User: What chemical problem does this site on a VOC family protein from Chloroflexota pose for a nanobody?

Advisor: Its strands carry methionine, leucine and aromatic side chains interspersed with histidine and glutamate, beside loops containing proline and tryptophan. A binder has to cover the greasy patches without leaving buried polar groups unpartnered. All structures and outcomes here are computed from models of the complex, not measured.

User: The target sequence is: MRQLVELALFTQDVPALVAFYGNLLGGPPAFQSEGMALFQLEGLHIMIHHREPPEPGYEADPDWPPNEDHFAVAVRSLDEDWVESTFGSAPGSIPPATYPWGRSAYTRDPDGRLVEMQET
The starting nanobody, numbered sequentially rather than by an antibody scheme, is: QVQLAETGGGLVQPGGARTLSCAASESTSGVMAMGWYRQAPGKPRELVAEITAYGYTNYGDSLKGRFTISRDNAANTVNLQMNNLAPEDTALYYCNALYSHGLDFAEYWGQGTQVTVSS

Here is the predicted structure of the unmutated complex.
């Protein structure tokens, strides 16, 4: 069984979300900058990240990861777990690519929720 | 352990340009954010620039436009392009990185590289 490892929350107001989740979770973030914060839980981290609002004529950069709330599940091998699956058939899916944190792919559930498959 | 090594410091003339580079001893895999800070004698350390894994960039006050941070994953580096340098930019410049190690994370700092703008 794969493990849930990350909840990613995007916001226009990082300090406000940090204050809310710090109170809810009972402690400060383990890291905070102007653009992001991380809460370390057992087996899971919550990333809070700044989201720029769209400008007129703005289009998402297809080479960057989605700037949208999601959760991540750890996978062993995207070359097997993605290729031998139907996850790439979902509208708005993003095939395996290399990002600063490592390799990831993205799919959407039947209700359109973004899900990251993060290679460990 | 991740070690960060800054390069590119030195003496520069006013109005000149310089690129600082920060190389990580391990893969850029697991990077959540990287940045540059500086400290001049008698002043507190201040943010120069940061870049997150999602591409968000932020700059210290009045540095945007003159300074540009970028990440080069192929070279395993983060770079700071500094243009139109002035004596007030004289400082020790530190690289900083936030790494994710499995389900934990850690913040690392370099030893710093000196930039001196002659008057």
């Amino acid at each position: 069984m794969r493990q849930l490892v990350e909840l990613a929350l995007f916001t226009q107001d990082v300090p406000a979300l940090v204050a809310f989740y710090g109170n809810l979770l009972g402690g400060p973030p383990a890291f905070q900058s102007e653009g992001m914060a991380l809460f370390q839980l057992e087996g899971l981290h919550i990333m809070i990240h700044h989201r720029e609002p769209p400008e007129p004529g703005y289009e998402a950069d297809p080479d960057w990861p989605p700037n949208e709330d999601h959760f991540a599940v750890a996978v062993r091998s995207l070359d097997e777990d993605w290729v031998e699956s139907t996850f790439g058939s979902a509208p708005g899916s993003i095939p395996p690519a290399t990002y600063p944190w490592g390799r990831s792919a993205y799919t959407r559930d039947p209700d359109g929720r973004l899900v990251e498959m993060q290679e460990t | 352990q991740v070690q960060l090594a800054e390069t590119g410091g030195g003496l520069v003339q006013p109005g000149g340009a310089r690129t600082l580079s920060c190389a990580a001893s391990e893969s850029t895999s697991g990077v959540m954010a990287m940045g540059w800070y500086r400290q001049a004698p008698g002043k507190p350390r201040e943010l120069v620039a940061e870049i997150t894994a999602y591409g968000y960039t932020n700059y210290g006050d009045s540095l945007k436009g003159r300074f540009t941070i970028s990440r080069d994953n192929a070279a395993n580096t983060v770079n700071l392009q500094m243009n139109n340098l002035a004596p007030e930019d004289t400082a020790l410049y530190y690289c900083n990185a936030l790494y994710s190690h499995g389900l934990d994370f850690a913040e690392y700092w370099g030893q710093g590289t000196q930039v001196t703008v002659s008057s």

Each step mutates the reference, meaning the best nanobody so far. What happens with Tyr56→Leu, Ser100→Asn and Phe105→Met?

Advisor: They are predicted to weaken binding greatly. Tyr56 in CDR2 lies against target Gly35, His49 and His50, and Phe105 in CDR3 against target Leu38 and Gln40, while Ser100 has no stable partner. Losing both rings may matter, but the variant has no reliable pose to show it.

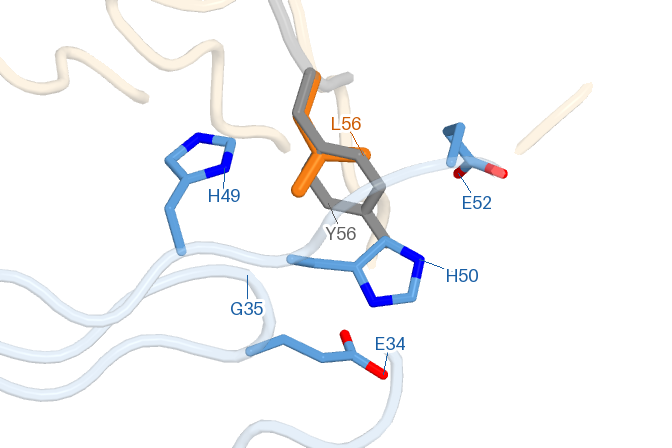
Tyr56→Leu near target Gly35, His49 and His50, with the old side chain gray, the new one orange and target residues blue. These views use one predicted model apiece and draw its polar contacts as dashes; the text follows the consensus of the predictions, so the two can differ.

User: What about Glu50→Tyr with Asp104→Ser?

Advisor: Predicted affinity is lower. Glu50 in CDR2 hydrogen-bonds to target Ser33, whereas Asp104 in CDR3 only grazes target Gln40. A bulky ring might disrupt that bond, though the new placement is uncertain.

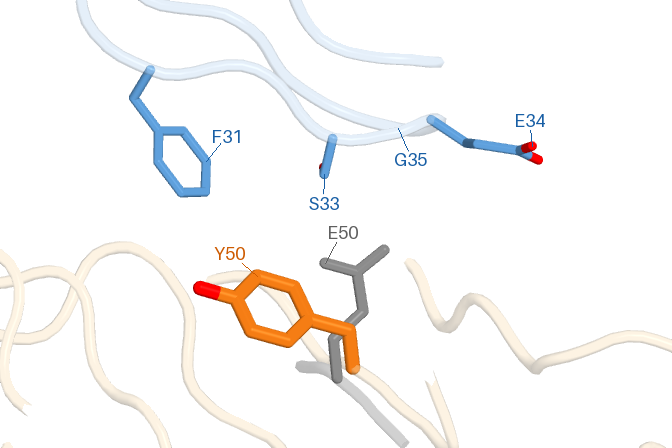
Glu50→Tyr beside target Phe31, Ser33, Glu34 and Gly35.

User: And Thr52→Asn, Leu98→Glu and Phe105→Asp?

Advisor: These are expected to hurt badly, and no dependable pose emerges. Thr52 in CDR2 touches target Met36 and hydrogen-bonds to target His49. Leu98 and Phe105 in CDR3 cover target Phe31 and Leu38 between them, where carboxylates would probably pay heavily for shedding water.

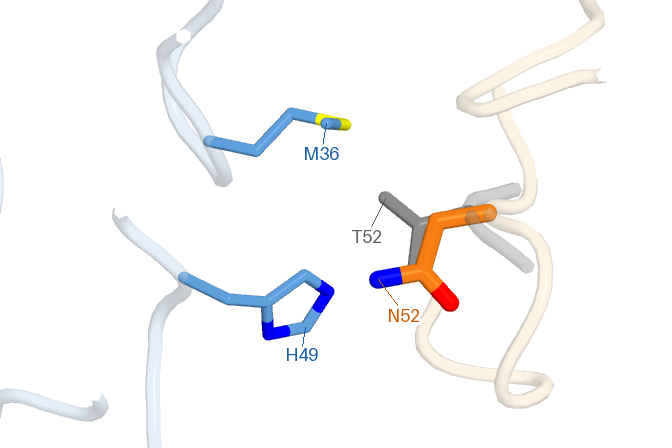
Thr52→Asn, overlaid on the earlier design's pose, near target Met36 and His49.

User: How do Met32→Val, Glu50→Thr and Glu107→Thr fare?

Advisor: Predicted affinity is much lower. Met32 in CDR1 reaches target Met36, Glu50 reaches target Ser33, and Glu107 in CDR3 rests on target Phe31. The shorter replacements may fall short, but their contacts cannot be established.

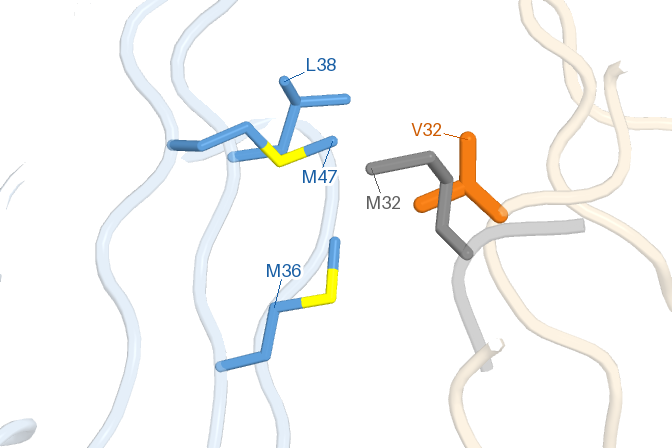
Met32→Val near target Met36, Leu38 and Met47.

User: What of Tyr54→Ile, Leu98→Phe and Glu107→Gly?

Advisor: The set is predicted to weaken binding sharply. Tyr54 in CDR2 nestles among target Phe10, Met47, His49, Pro65 and Trp101, a niche isoleucine may fill poorly. Both other positions face target Phe31, and without a credible pose their effects cannot be separated.

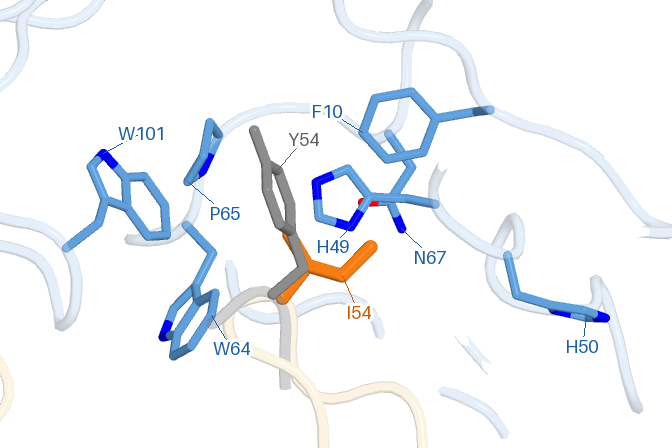
Tyr54→Ile among target Phe10, His49, Pro65 and Trp101.

User: Suppose Tyr56→Gly comes with Leu103→Glu?

Advisor: That is expected to hurt greatly, leaving the docking unresolved. Glycine removes the ring beside target His49 and His50. Leu103 in CDR3 contacts target Val5 and Gly43 and hydrogen-bonds through its backbone to target Gln40, and a charge plausibly suits that nonpolar contact poorly.

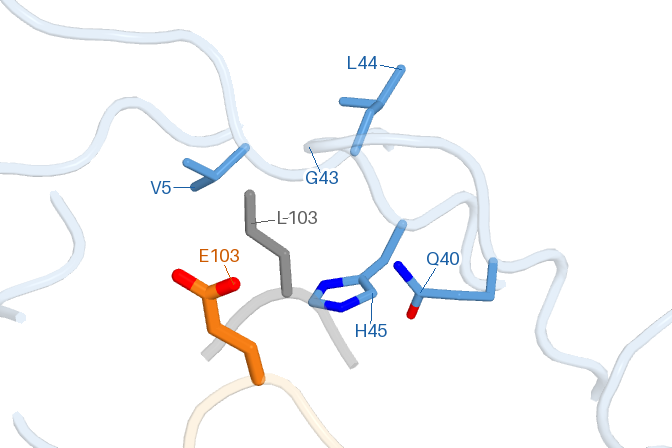
Leu103→Glu near target Val5, Gln40 and Gly43.

User: What do Thr28→Ile, Glu50→Arg and Phe105→Val do?

Advisor: Predicted affinity is far lower, with no trustworthy pose. Thr28 in CDR1 merely brushes target Pro100. Reversing the charge beside target Ser33 and shrinking the cover over target Leu38 are likelier causes.

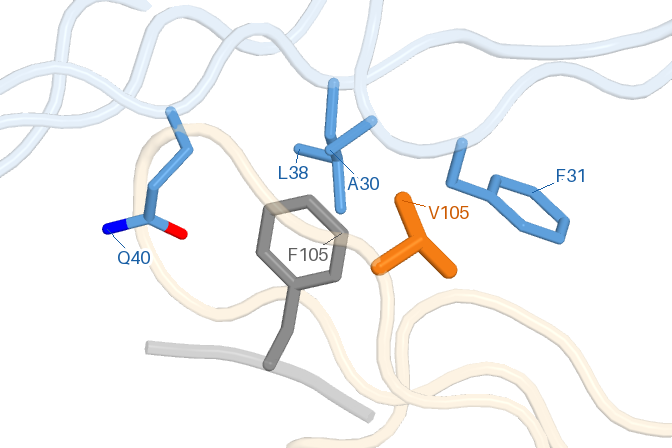
Phe105→Val, overlaid on the earlier design's pose, near target Leu38 and Gln40.

User: And Glu50→Ile, Ala53→Val and Asn58→Asp?

Advisor: These CDR2 mutations are predicted to weaken binding. Isoleucine cannot hydrogen-bond to target Ser33, and valine may crowd target Pro100 and Trp101, which Ala53 touches. Asn58 hydrogen-bonds to target Glu34, which aspartate could repel. The variant's position is too uncertain to choose among these.

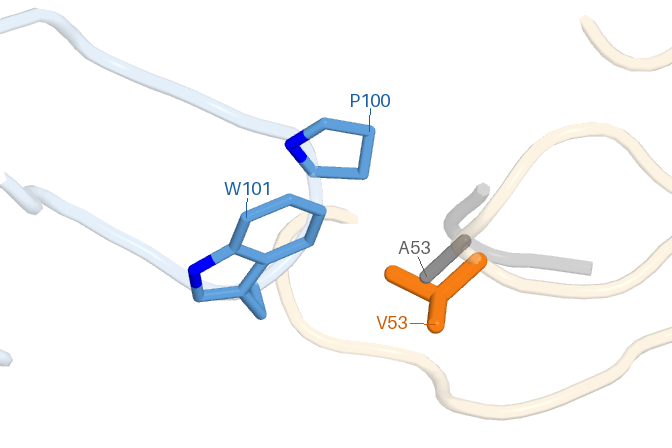
Ala53→Val beside target Pro100 and Trp101.

User: How about Tyr54→Phe, Leu98→Phe and Phe105→Tyr?

Advisor: They are expected to hurt severely. Position 54 loses its hydroxyl near target Pro65, while the two side chains over target Leu38 grow. No convincing pose results, and the old contacts do not explain so large a loss.

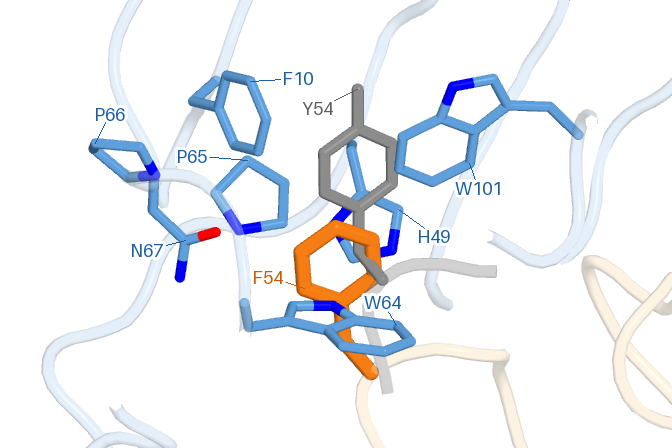
Tyr54→Phe among target Phe10, His49, Pro65, Pro66 and Trp101.

User: What follows from Ser29→Tyr, Gly30→Leu and Leu98→Val?

Advisor: Predicted affinity is lower. In CDR1, Ser29 and the Gly30 backbone hydrogen-bond to the backbone of target Trp101. Added bulk could obstruct that approach, and valine offers less surface to target Phe31, though the new geometry is unclear.

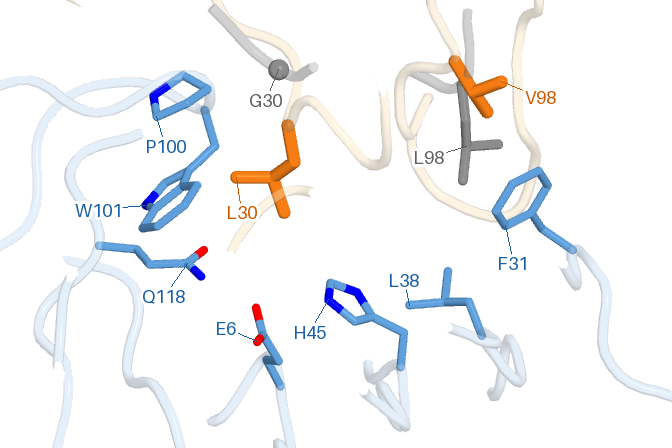
Gly30→Leu and Leu98→Val with target Phe31, Leu38, Pro100 and Trp101.

User: What about Thr52→Leu alone?

Advisor: It is predicted to strengthen binding, and becomes the reference. Leucine gives up the hydrogen bond to target His49 but still touches it and Met36, and adds Gly35. Nearby, binder Tyr56 gains a hydrogen bond to target His50, while binder Asn58 loses its bond to target Glu34. Nonpolar packing seems worth more here than threonine's hydroxyl.

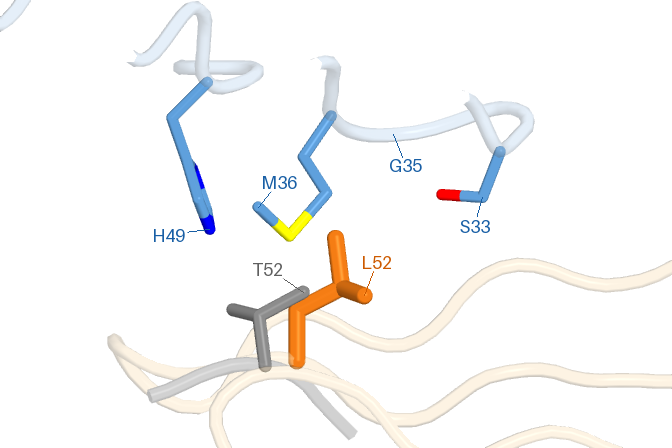
Thr52→Leu beside target Gly35, Met36 and His49.

User: On that background, what do Met32→Arg and Leu98→Phe do?

Advisor: They are expected to help, and both carry forward. Met32 now touches target Trp101. Arginine keeps that contact, lays its long chain along target Met36 and Met47, and forms a salt bridge with target Glu6. Phe98 adds target Leu38 to leucine's contacts with Phe31 and Met36. Either could contribute, and Phe98's presence in earlier losing sets shows how hard grouped mutations are to judge.

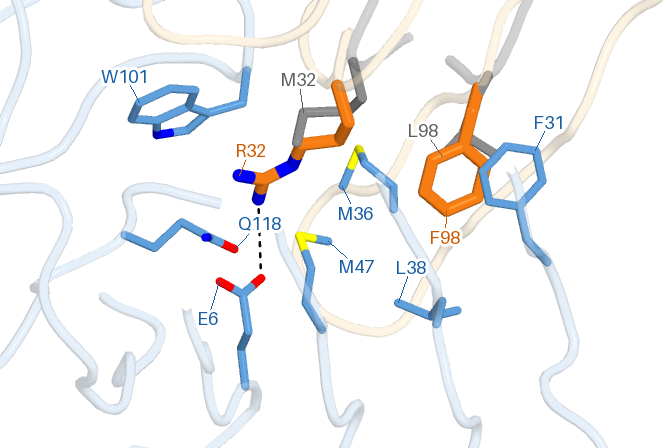
Met32→Arg and Leu98→Phe with target Glu6, Phe31, Met36, Leu38 and Trp101.

User: And Arg32→Tyr with His101→Tyr?

Advisor: Predicted affinity is much lower, and the pose becomes unreliable. Tyrosine cannot form the salt bridge with target Glu6. Binder His101 in CDR3 hydrogen-bonds to the backbone of target Trp101 and Glu119, so replacing it may also cost.

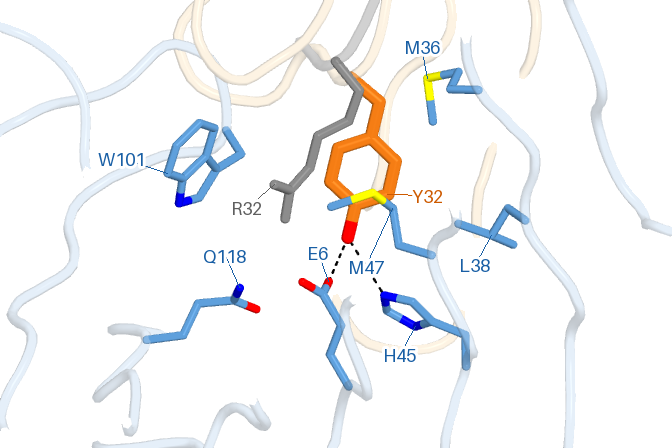
Arg32→Tyr near target Glu6, Met36, Met47 and Trp101.

User: How do Val31→Ala and Asn58→Lys compare?

Advisor: Predicted affinity is essentially unchanged, so the reference stays. Where asparagine touches target Glu34, lysine also reaches Gly35 and hydrogen-bonds to His50. In CDR1, however, Ala31 scarcely meets target Pro100, and backbone bonds from binder positions 30 and 31 to that target loop disappear. Gains and losses may cancel.

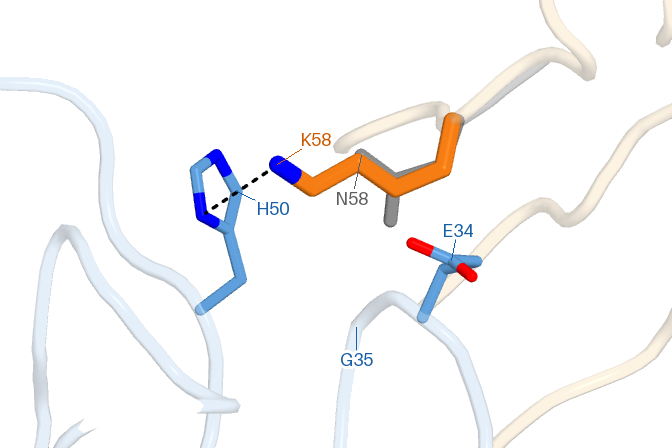
Asn58→Lys beside target Glu34, Gly35 and His50.

User: What about Asn58→Leu, Ser100→Thr and Phe105→Tyr?

Advisor: Together they are predicted to strengthen binding, and all join the reference. Leu58 keeps target Glu34 and adds His50. Thr100 settles against target His45, which serine only skims. Tyr105 leaves target His45 but retains Ala30, Leu38 and Gln40. The added packing may outweigh binder His101 losing its hydrogen bonds to the target backbone, though no mutation is isolated.

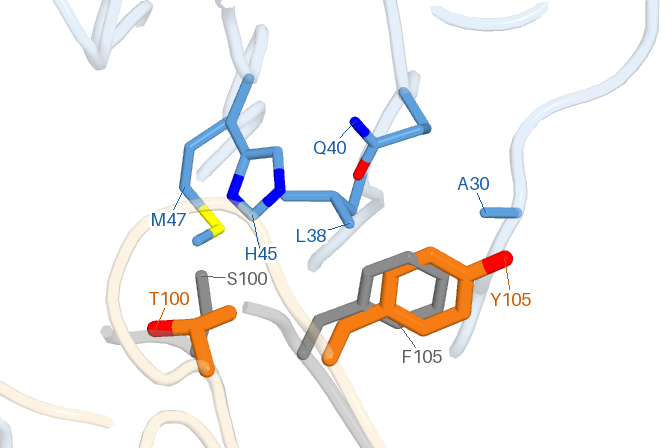
Phe105→Tyr and Ser100→Thr with target Ala30, Leu38, Gln40 and His45.

User: And Tyr54→Gln, Phe98→Ile and Leu103→Val?

Advisor: These are expected to hurt greatly. Tyr54 now contacts target Phe10, His49, Trp64, Pro65 and Asn67 and hydrogen-bonds to the Pro66 backbone, whereas glutamine reaches only His49 and Trp101. Ile98 loses target Met36 and Leu38, and Val103 loses target Leu44. Smaller side chains apparently leave these patches underfilled.

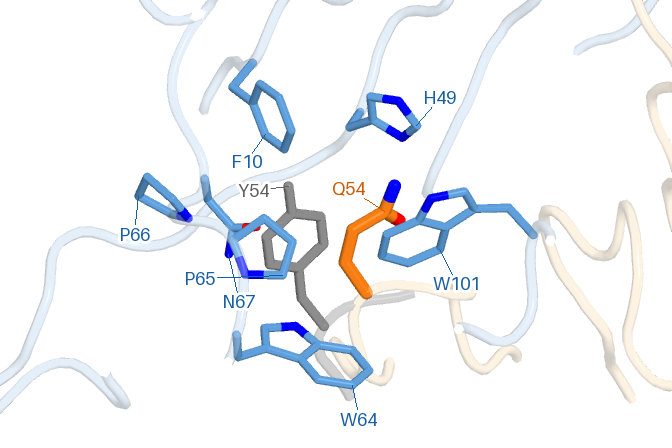
Tyr54→Gln among target Phe10, His49, Trp64, Pro66 and Trp101.

User: What do Ala53→Asp and Ala106→Gly do?

Advisor: They are expected to make little difference, and neither is kept. Asp53 retains alanine's contact with target Trp101 and adds a hydrogen bond to His49, perhaps just repaying the cost of desolvating its charge. Position 106 in CDR3 has no lasting target contact either way.

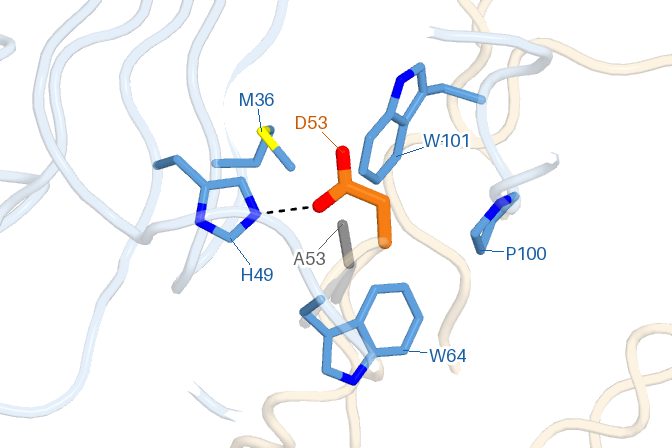
Ala53→Asp near target His49 and Trp101.

User: How about Arg32→Met, Tyr54→Ile and Leu58→Gln?

Advisor: Predicted affinity is lower. Methionine preserves the packing on target Met36, Met47 and Trp101 but forfeits the Glu6 salt bridge. Isoleucine keeps target Phe10 and His49 but loses the loop from Trp64 to Asn67. Gln58 retains leucine's contacts and adds target Gly35, so the other mutations are likelier causes.

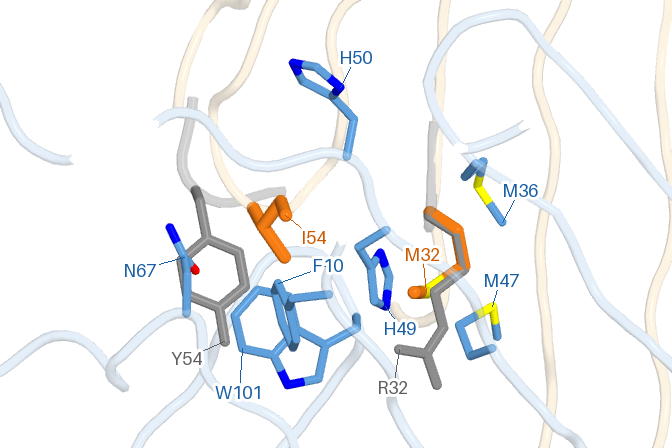
Tyr54→Ile and Arg32→Met with target Phe10, Met36, Met47, His49 and Trp101.

User: And Leu103→Tyr alone?

Advisor: It is predicted to weaken binding. Tyrosine spreads over target Gln40 through Gly43 and onto His45, adding hydrogen bonds to Gln40 and the Leu41 backbone, but abandons Val5 and Leu44. Leucine's fit against those aliphatic residues seems to matter more than extra contacts.

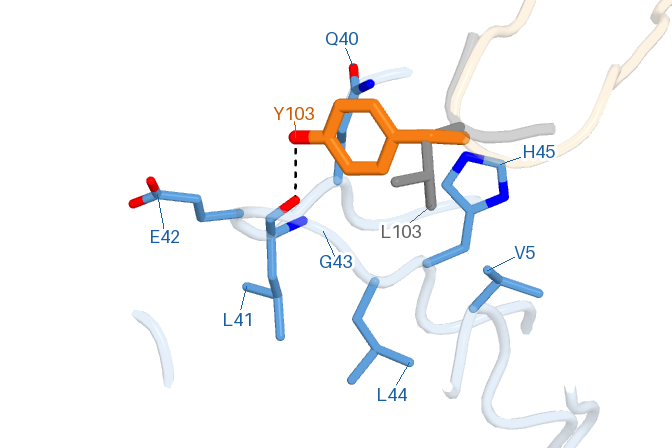
Leu103→Tyr near target Val5, Gln40, Leu41, Gly43 and Leu44.

User: Which design is best overall?

Advisor: The one carrying Met32→Arg, Thr52→Leu, Asn58→Leu, Leu98→Phe, Ser100→Thr and Phe105→Tyr. Its predicted affinity is far higher than the start's, and its interface is confidently modelled.

Its sequence is: QVQLAETGGGLVQPGGARTLSCAASESTSGVRAMGWYRQAPGKPRELVAEILAYGYTLYGDSLKGRFTISRDNAANTVNLQMNNLAPEDTALYYCNAFYTHGLDYAEYWGQGTQVTVSS

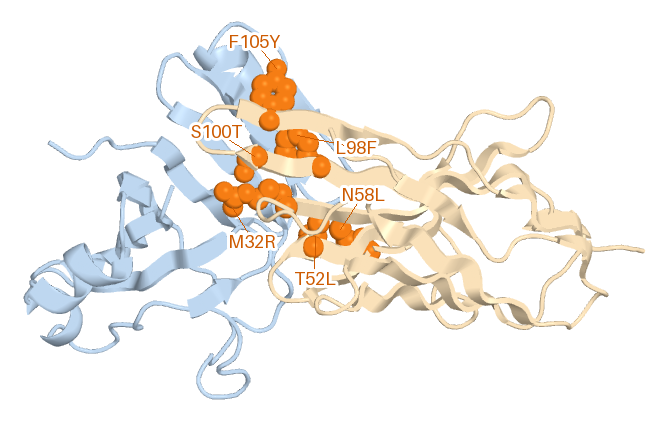
The final complex, with the target pale blue, the binder pale orange and side chains that differ from the start as orange spheres.

User: So what does this target want from a binder?

Advisor: The predictions favor nonpolar coverage with well-placed polar anchors. In CDR1, that means Gly30 and Val31 pairing backbones with target Pro100 and Trp101, and Arg32 reaching target Glu6. In CDR2, they favor Glu50 bonding to target Ser33, leucines at 52 and 58 near target His50, and tyrosines at 54 and 56 flanking target His49. In CDR3, they favor Phe98 and Tyr105 over the patch around target Leu38, Thr100 on target His45, and Leu103 against target Val5 and Leu44.

They disfavor shrinking the aromatic side chains, putting carboxylates on the greasy patches, and replacing Arg32, Glu50 or Tyr54, although those lessons come from combined mutations. The single mutations give the firmest guidance: prefer leucine to threonine at 52 and to tyrosine at 103, and avoid trading good nonpolar packing for extra hydrogen bonds.